Mutating a nanobody against a siderophore-interacting protein

A proline in a surface loop, two places after an aspartate and two before another proline, marked the middle of this binding site. The target was a siderophore-interacting protein from Actinomycetes, possibly a single domain of it, and the binder was a 116-residue nanobody. Every structure described here, and every gain, loss or tie in binding, was estimated by computation rather than measured.

Target sequence: TGEPGSWLLVGDETAIPAIRRFAALIPEGTPARIVIETVSAGREVEIDAPVPVEWLHRGEAPAGSALITFLDALTADDAVGTDPFVFIAAEQSIVKPGRALLTRWGVDSANAVVKGYWKRGEAEYHAPH

Starting nanobody: EVQLVESGGGQVETGGSLRLSCQASGSISELWYVAWFRQRPGKEREFVATINRKKGYKTYGSSVKGRFTISRDNAKSTVYLQMNSLKPEDTAVYYCYAKKRGRYSWGQGTQVTVSS

Co-folded model of the target and the binder:
Amino acid sequence: TGEPGSWLLVGDETAIPAIRRFAALIPEGTPARIVIETVSAGREVEIDAPVPVEWLHRGEAPAGSALITFLDALTADDAVGTDPFVFIAAEQSIVKPGRALLTRWGVDSANAVVKGYWKRGEAEYHAPH
Amino acid sequence: EVQLVESGGGQVETGGSLRLSCQASGSISELWYVAWFRQRPGKEREFVATINRKKGYKTYGSSVKGRFTISRDNAKSTVYLQMNSLKPEDTAVYYCYAKKRGRYSWGQGTQVTVSS
Repeated sequence: TGEPGSWLLVGDETAIPAIRRFAALIPEGTPARIVIETVSAGREVEIDAPVPVEWLHRGEAPAGSALITFLDALTADDAVGTDPFVFIAAEQSIVKPGRALLTRWGVDSANAVVKGYWKRGEAEYHAPH
Repeated sequence: EVQLVESGGGQVETGGSLRLSCQASGSISELWYVAWFRQRPGKEREFVATINRKKGYKTYGSSVKGRFTISRDNAKSTVYLQMNSLKPEDTAVYYCYAKKRGRYSWGQGTQVTVSS
């Protein structure tokens, strides 16, 4: 259908390429938030978008923990307007909180992506690249 | 190239208020957004607040939401950060950041110190 009325882009370092592509589509003046978890500030990259990146630095905390805290704090009052788009991609533990957010905001799955891009430990099992 | 100068920092007691200003050398109406970041002692830089050019949409970091308010005055080419209910944890150098397509600028920062 038409363009989304608002945007939420959330992910870890593995999601940065996808987030960059979505961020390039955000029209100026459209409500949007971009939230990215990295290990440290040294892992930040410039993303060309009409809203800033809210960087979360997890340090030694488990992968995804800062993102989960962020997602759990979003209330219904933080919900996007009509025709929202939600992209959430990170280590597998993000999937449950991400789906819970979609339910809390009433976002149809057709207008959202919630994916585990990797799983701690599993990459070692399935193959080196 | 937009130059940014922060001012309004200083020392204040817990519970107090300060207003920071970020004055731009050119029109802020040409920028996508202006944002505040801060760096607390021994910590990495973190996002504080932003205000967009169109519709003035505002976003706040979770640690300051409800206590800080960002605003802009296009005629003065200035963005403000009103900081209320200050805590010792808000002690930091506060930096202004401006962004438009393909370009960005940082200010030099202003120190805020919140004493017990």

Residues are numbered sequentially along each chain, not by an antibody scheme. That proline was the target's Pro50, which formed a nonpolar patch with Val51 and Pro52, just past the acidic Glu46 and Asp48. A second target loop carried Glu28 and Pro31. In the starting model, the binder's CDR1 lay on the nonpolar patch, CDR2 on the second loop and CDR3 against the acidic pair. Each variant was made from the best design so far, the incumbent, and compared with it.

Variant 1. G102R replaced a CDR3 glycine whose backbone hydrogen-bonded to the target's Asp48. Where this mutation was made, the binder's predicted affinity was essentially preserved. Arg102 kept the backbone bond but formed no salt bridge, so its charge apparently added little in this setting. The starting design remained the incumbent.

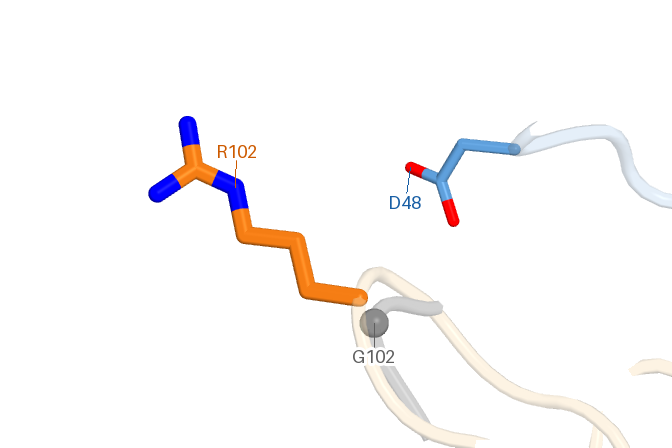
G102R beside the target's Asp48, with the old side chain in gray, the new one in orange and target residues in blue. Each close-up shows one of several predicted models, with close polar atoms joined by dashes; the description keeps to bonds found in a majority of the models.

Variant 2. K99Y changed a CDR3 lysine that formed salt bridges with the target's Glu46 and Asp48 and rested against the latter. Once it was made, the modelled interaction was severely undermined, and no reliable binding arrangement emerged. A bulky, neutral ring presumably could not replace a positive charge between two carboxylates. Lys99 stayed.

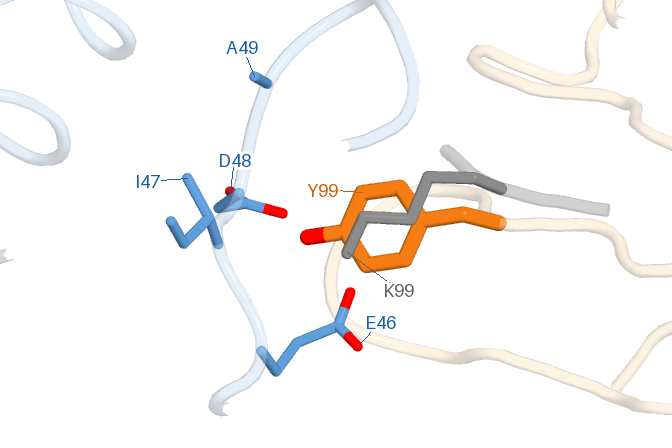
K99Y overlaid on the earlier pose, with target residues Glu46 to Ala49.

Variant 3. Next came Y57E, at a CDR2 tyrosine that lay against the target's Pro31. It badly hurt predicted binding, leaving the nanobody's position uncertain. Aromatic faces stack well on proline rings, and a charged, flexible glutamate probably offered no equivalent surface. The mutation was dropped.

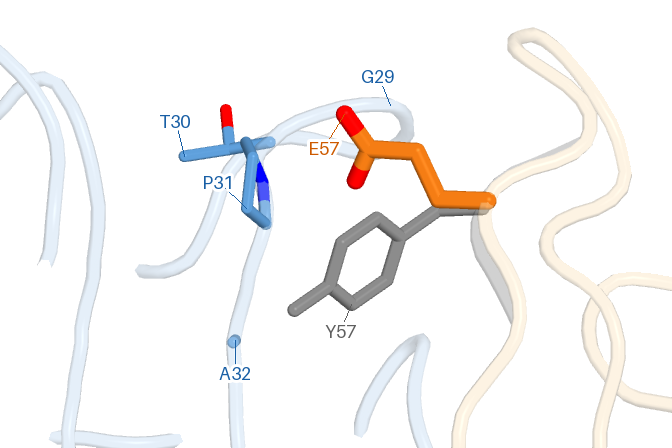
Y57E overlaid on the earlier pose, with target residues Gly29 to Ala32.

Variant 4. Y33R altered the CDR1 tyrosine that covered the target's Pro50, Val51 and Pro52. Computed binding showed a large loss relative to the incumbent, and the complex could not be modelled with confidence. Although acids lay nearby, this patch was nonpolar, so arginine likely gave up ring packing without finding a partner for its charge. Tyr33 was retained.

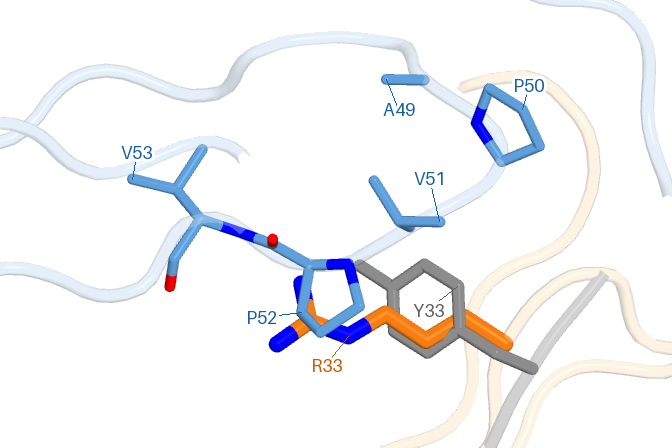
Y33R overlaid on the earlier pose, with target residues Ala49 to Val53.

Variant 5. W32Y shrank a CDR1 tryptophan that touched the target's Glu28, Asp48, Ala49 and Pro50. Relative to the incumbent, it made the nanobody a poorer predicted binder. Tyr32 reached Glu28 and Pro50 but neither Asp48 nor Ala49. It may have kept much of the awkward bulk of an aromatic ring while supplying less of the contact. It was not adopted.

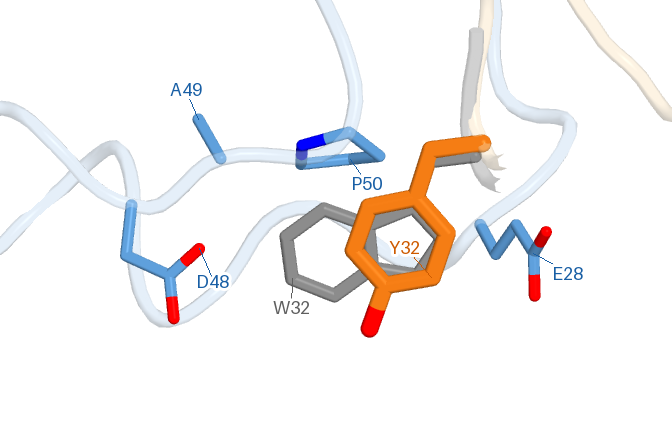
W32Y with the target's Glu28, Asp48, Ala49 and Pro50.

Variant 6. Y104H replaced a CDR3 tyrosine that leaned on the target's Glu46. With histidine there, the expected affinity held about level. His104 hydrogen-bonded to Glu46, while the binder's Tyr97 lost its own bond to that residue and Lys99 no longer packed against Asp48. These changes may have cancelled out, and the incumbent stood.

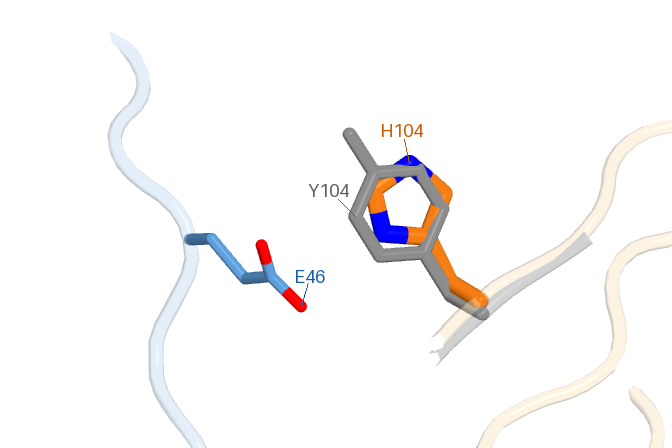
Y104H beside the target's Glu46.

Variant 7. Y97L removed a CDR3 tyrosine that hydrogen-bonded to the target's Glu46. Once leucine was in place, the predicted interaction was strengthened. Leu97 had no consistent contact with the target, so the contacts did not explain the gain, though the hydrogen bond was evidently dispensable. This variant became the incumbent.

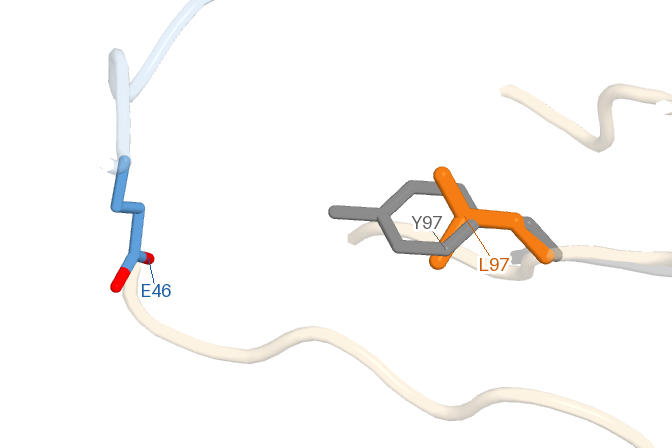
Y97L near the target's Glu46.

Variant 8. Consider W32E, which put an acid in place of the tryptophan spanning the target's Glu28, Asp48, Ala49 and Pro50. It helped predicted binding. Glu32 itself sat near the like charge of Glu28, and CDR3 lost both the Lys99 salt bridge to Glu46 and the Gly102 backbone bond to Asp48. Elsewhere, however, the binder's Asn52 bonded to the target's Thr30 backbone, Tyr57 gained contact with Val80, and the Tyr60 backbone bonded to Arg33. Removing the large ring may have let the CDR2 side settle closer. The incumbent now carried Y97L+W32E.

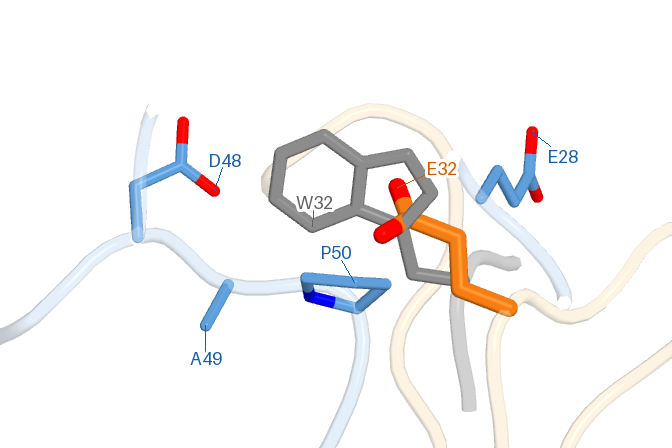
W32E with the target's Glu28, Asp48, Ala49 and Pro50.

Variant 9. Y33W enlarged the ring lying over the target's Pro50, Val51 and Pro52. The computed result was a loss of binding relative to the incumbent. Trp33 kept that packing and added a hydrogen bond to the target's Ala49 backbone. The binder's Tyr104 also bonded to the Ile47 backbone, but Asn52 lost its bond to Thr30. The larger ring perhaps disturbed the seating of CDR2, and extra hydrogen bonds did not compensate. Tyr33 stayed.

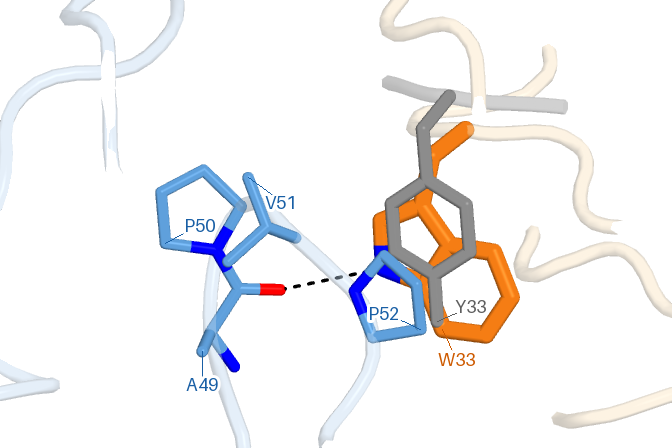
Y33W with target residues Ala49 to Pro52.

Variant 10. G102R was tried again, now at a glycine that only grazed the target's Glu46. Relative to the incumbent, it made the nanobody a better predicted binder. Arg102 formed salt bridges with both Glu46 and Asp48 and lay against Asp48, while the binder's Lys65 lost its packing on the target's Asp78. The mutation that had been neutral in variant 1 probably paid off because the intervening changes had left Glu46 available. The incumbent became Y97L+W32E+G102R.

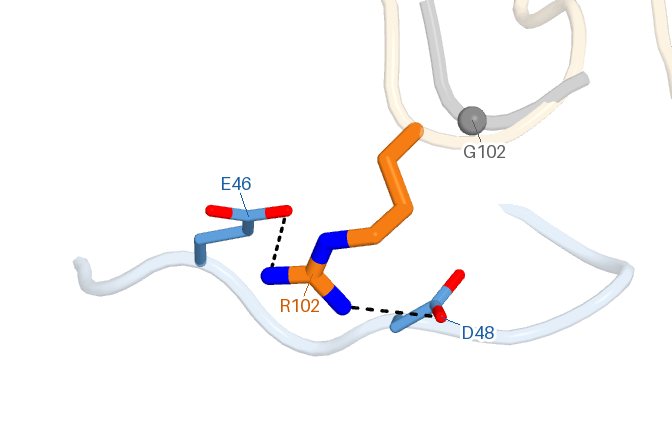
G102R with the target's Glu46 and Asp48.

Variant 11. Y33S took away the ring that covered the target's Pro50, Val51 and Pro52. Where serine stood in, predicted affinity fell steeply, and no trustworthy pose was found. Serine was presumably too small and polar to cover the patch. With the arginine and tryptophan results, this pointed to a need for an aromatic side chain of about tyrosine's size. The incumbent was unchanged.

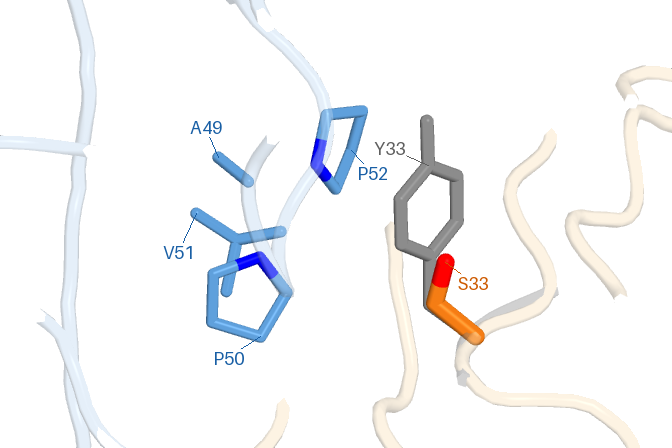
Y33S overlaid on the earlier pose, with target residues Ala49 to Pro52.

Variant 12. K99R changed a lysine that by now formed a salt bridge with the target's Asp48 and a hydrogen bond to the Ala49 backbone. Once it was made, the modelled interaction was weakened. Arg99 kept both contacts, but the binder's Arg102 lost its bridge to Glu46 and Arg53 stopped packing on Glu28. Glu32 no longer lay close to Asp48, yet that relief was not enough. The broader guanidinium group may have crowded its neighbours, suggesting that shape mattered here as well as charge. Lysine was kept.

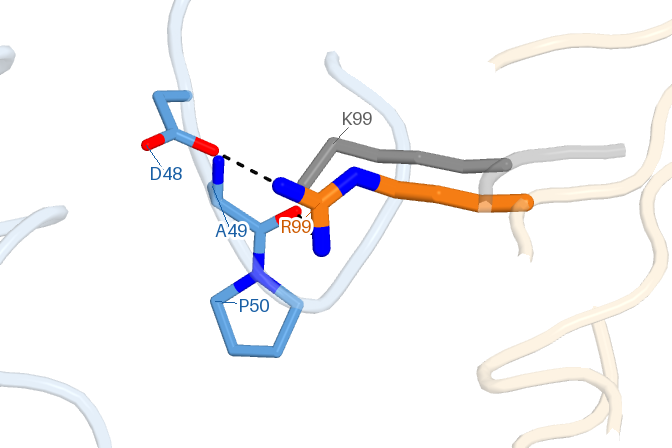
K99R with the target's Asp48, Ala49 and Pro50.

Variant 13. Then came Y57R, at the tyrosine now resting on the target's Pro31 and Val80. It greatly hurt predicted binding, and the nanobody could not be placed reliably. Since a positive charge fared as poorly as a negative one had, the likely cause was loss of the ring from a nonpolar surface. It was discarded.

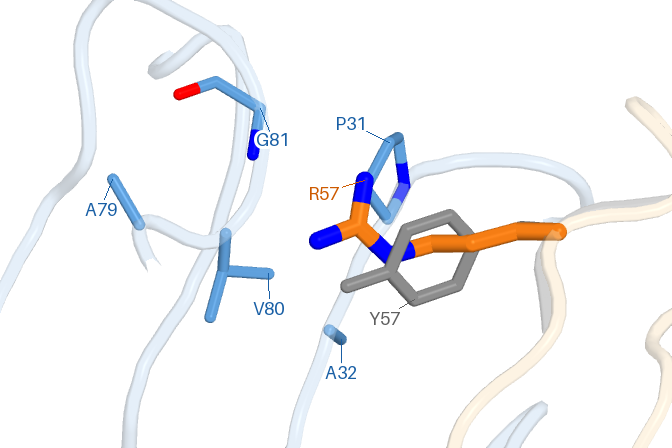
Y57R overlaid on the earlier pose, with the target's Pro31, Ala32 and Ala79 to Gly81.

Variant 14. T59P replaced a CDR2 threonine that touched the target's Arg33. The computed outcome was weaker binding than the incumbent's. Pro59 still touched Arg33, but the binder lost the Arg53 packing on Glu28 and the Arg102 bridge to Glu46. Proline restricts the backbone and lacks an amide hydrogen, so it may have shifted the binder's seating. Thr59 stayed.

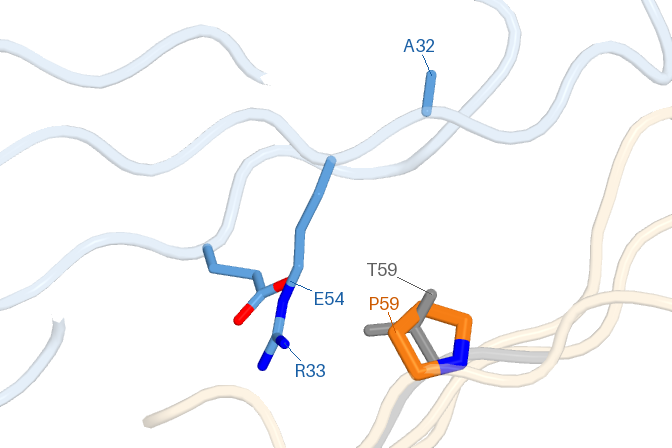
T59P with the target's Ala32, Arg33 and Glu54.

Variant 15. Y57D put a short acid in place of the ring on the target's Pro31 and Val80. Relative to the incumbent, it made the nanobody a far poorer predicted binder. The binder adopted another pose, in which Asp57 had no lasting contact with the target. This again suggested that the tyrosine helped anchor the arrangement, and it was retained.

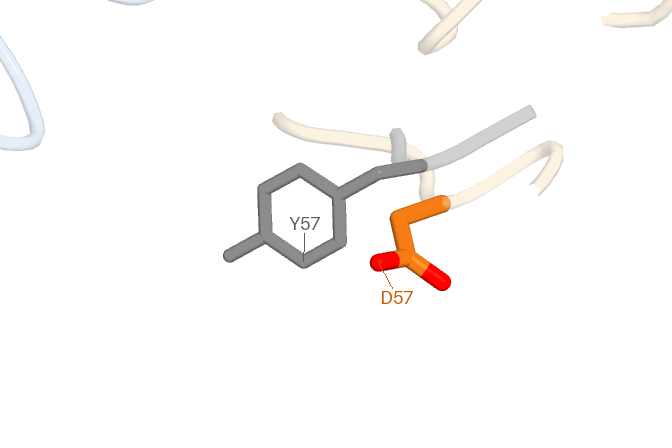
Y57D, with the earlier binder overlaid on the variant's pose and no target residue near enough to be drawn.

Variant 16. E32L replaced the binder's glutamate, which now lay near the like charge of the target's Asp48. With leucine there, predicted affinity was roughly preserved. Leu32 and the binder's Lys54 both packed on the target's Glu28, while Phe47 lost contact with Pro52, Arg53 its packing on Glu28, and Arg102 its bridge to Glu46. The tie suggested that W32E had helped through shedding the ring more than through adding charge. The incumbent stood.

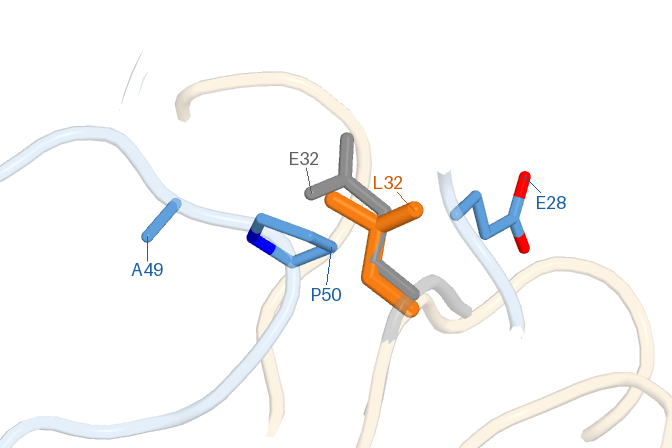
E32L with the target's Glu28, Ala49 and Pro50.

The best design overall was variant 10, carrying W32E+Y97L+G102R. It was predicted to bind far better than the starting nanobody, and its interface was modelled with confidence.

Final nanobody: EVQLVESGGGQVETGGSLRLSCQASGSISELEYVAWFRQRPGKEREFVATINRKKGYKTYGSSVKGRFTISRDNAKSTVYLQMNSLKPEDTAVYYCLAKKRRRYSWGQGTQVTVSS

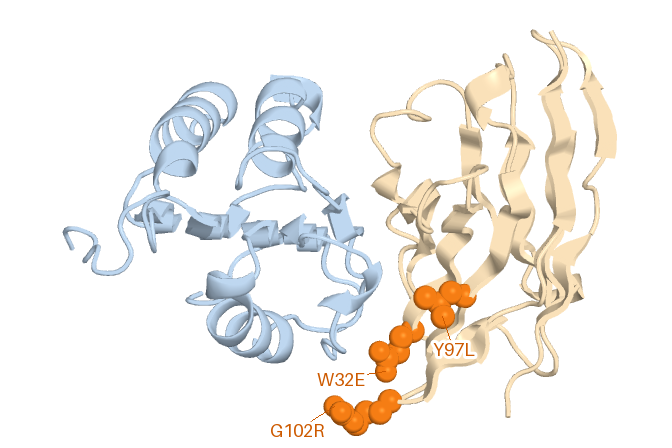
The final complex, with the target in pale blue, the binder in pale orange and the side chains that differ from the start as orange spheres.

The predictions favored two tyrosines on the target's nonpolar patches: binder Tyr33 over Pro50, Val51 and Pro52, and binder Tyr57 on Pro31 and Val80. Against the target's Glu46 and Asp48 they favored positive charge, with lysine at binder position 99 and, once W32E and Y97L were present, arginine at 102. Position 32 did best without an aromatic ring, leucine preferred to tyrosine at 97 completed the CDR3 changes, and 104 accepted tyrosine or histidine. Other contacts persisted but were never tested, including binder Glu44 with the target's Ala41 and His57, binder Arg53 with Glu28, and binder Lys65 with Asp78. The predictions argued against charged side chains at 57, against arginine, serine or tryptophan at 33, against tyrosine or arginine at 99, and against proline at 59.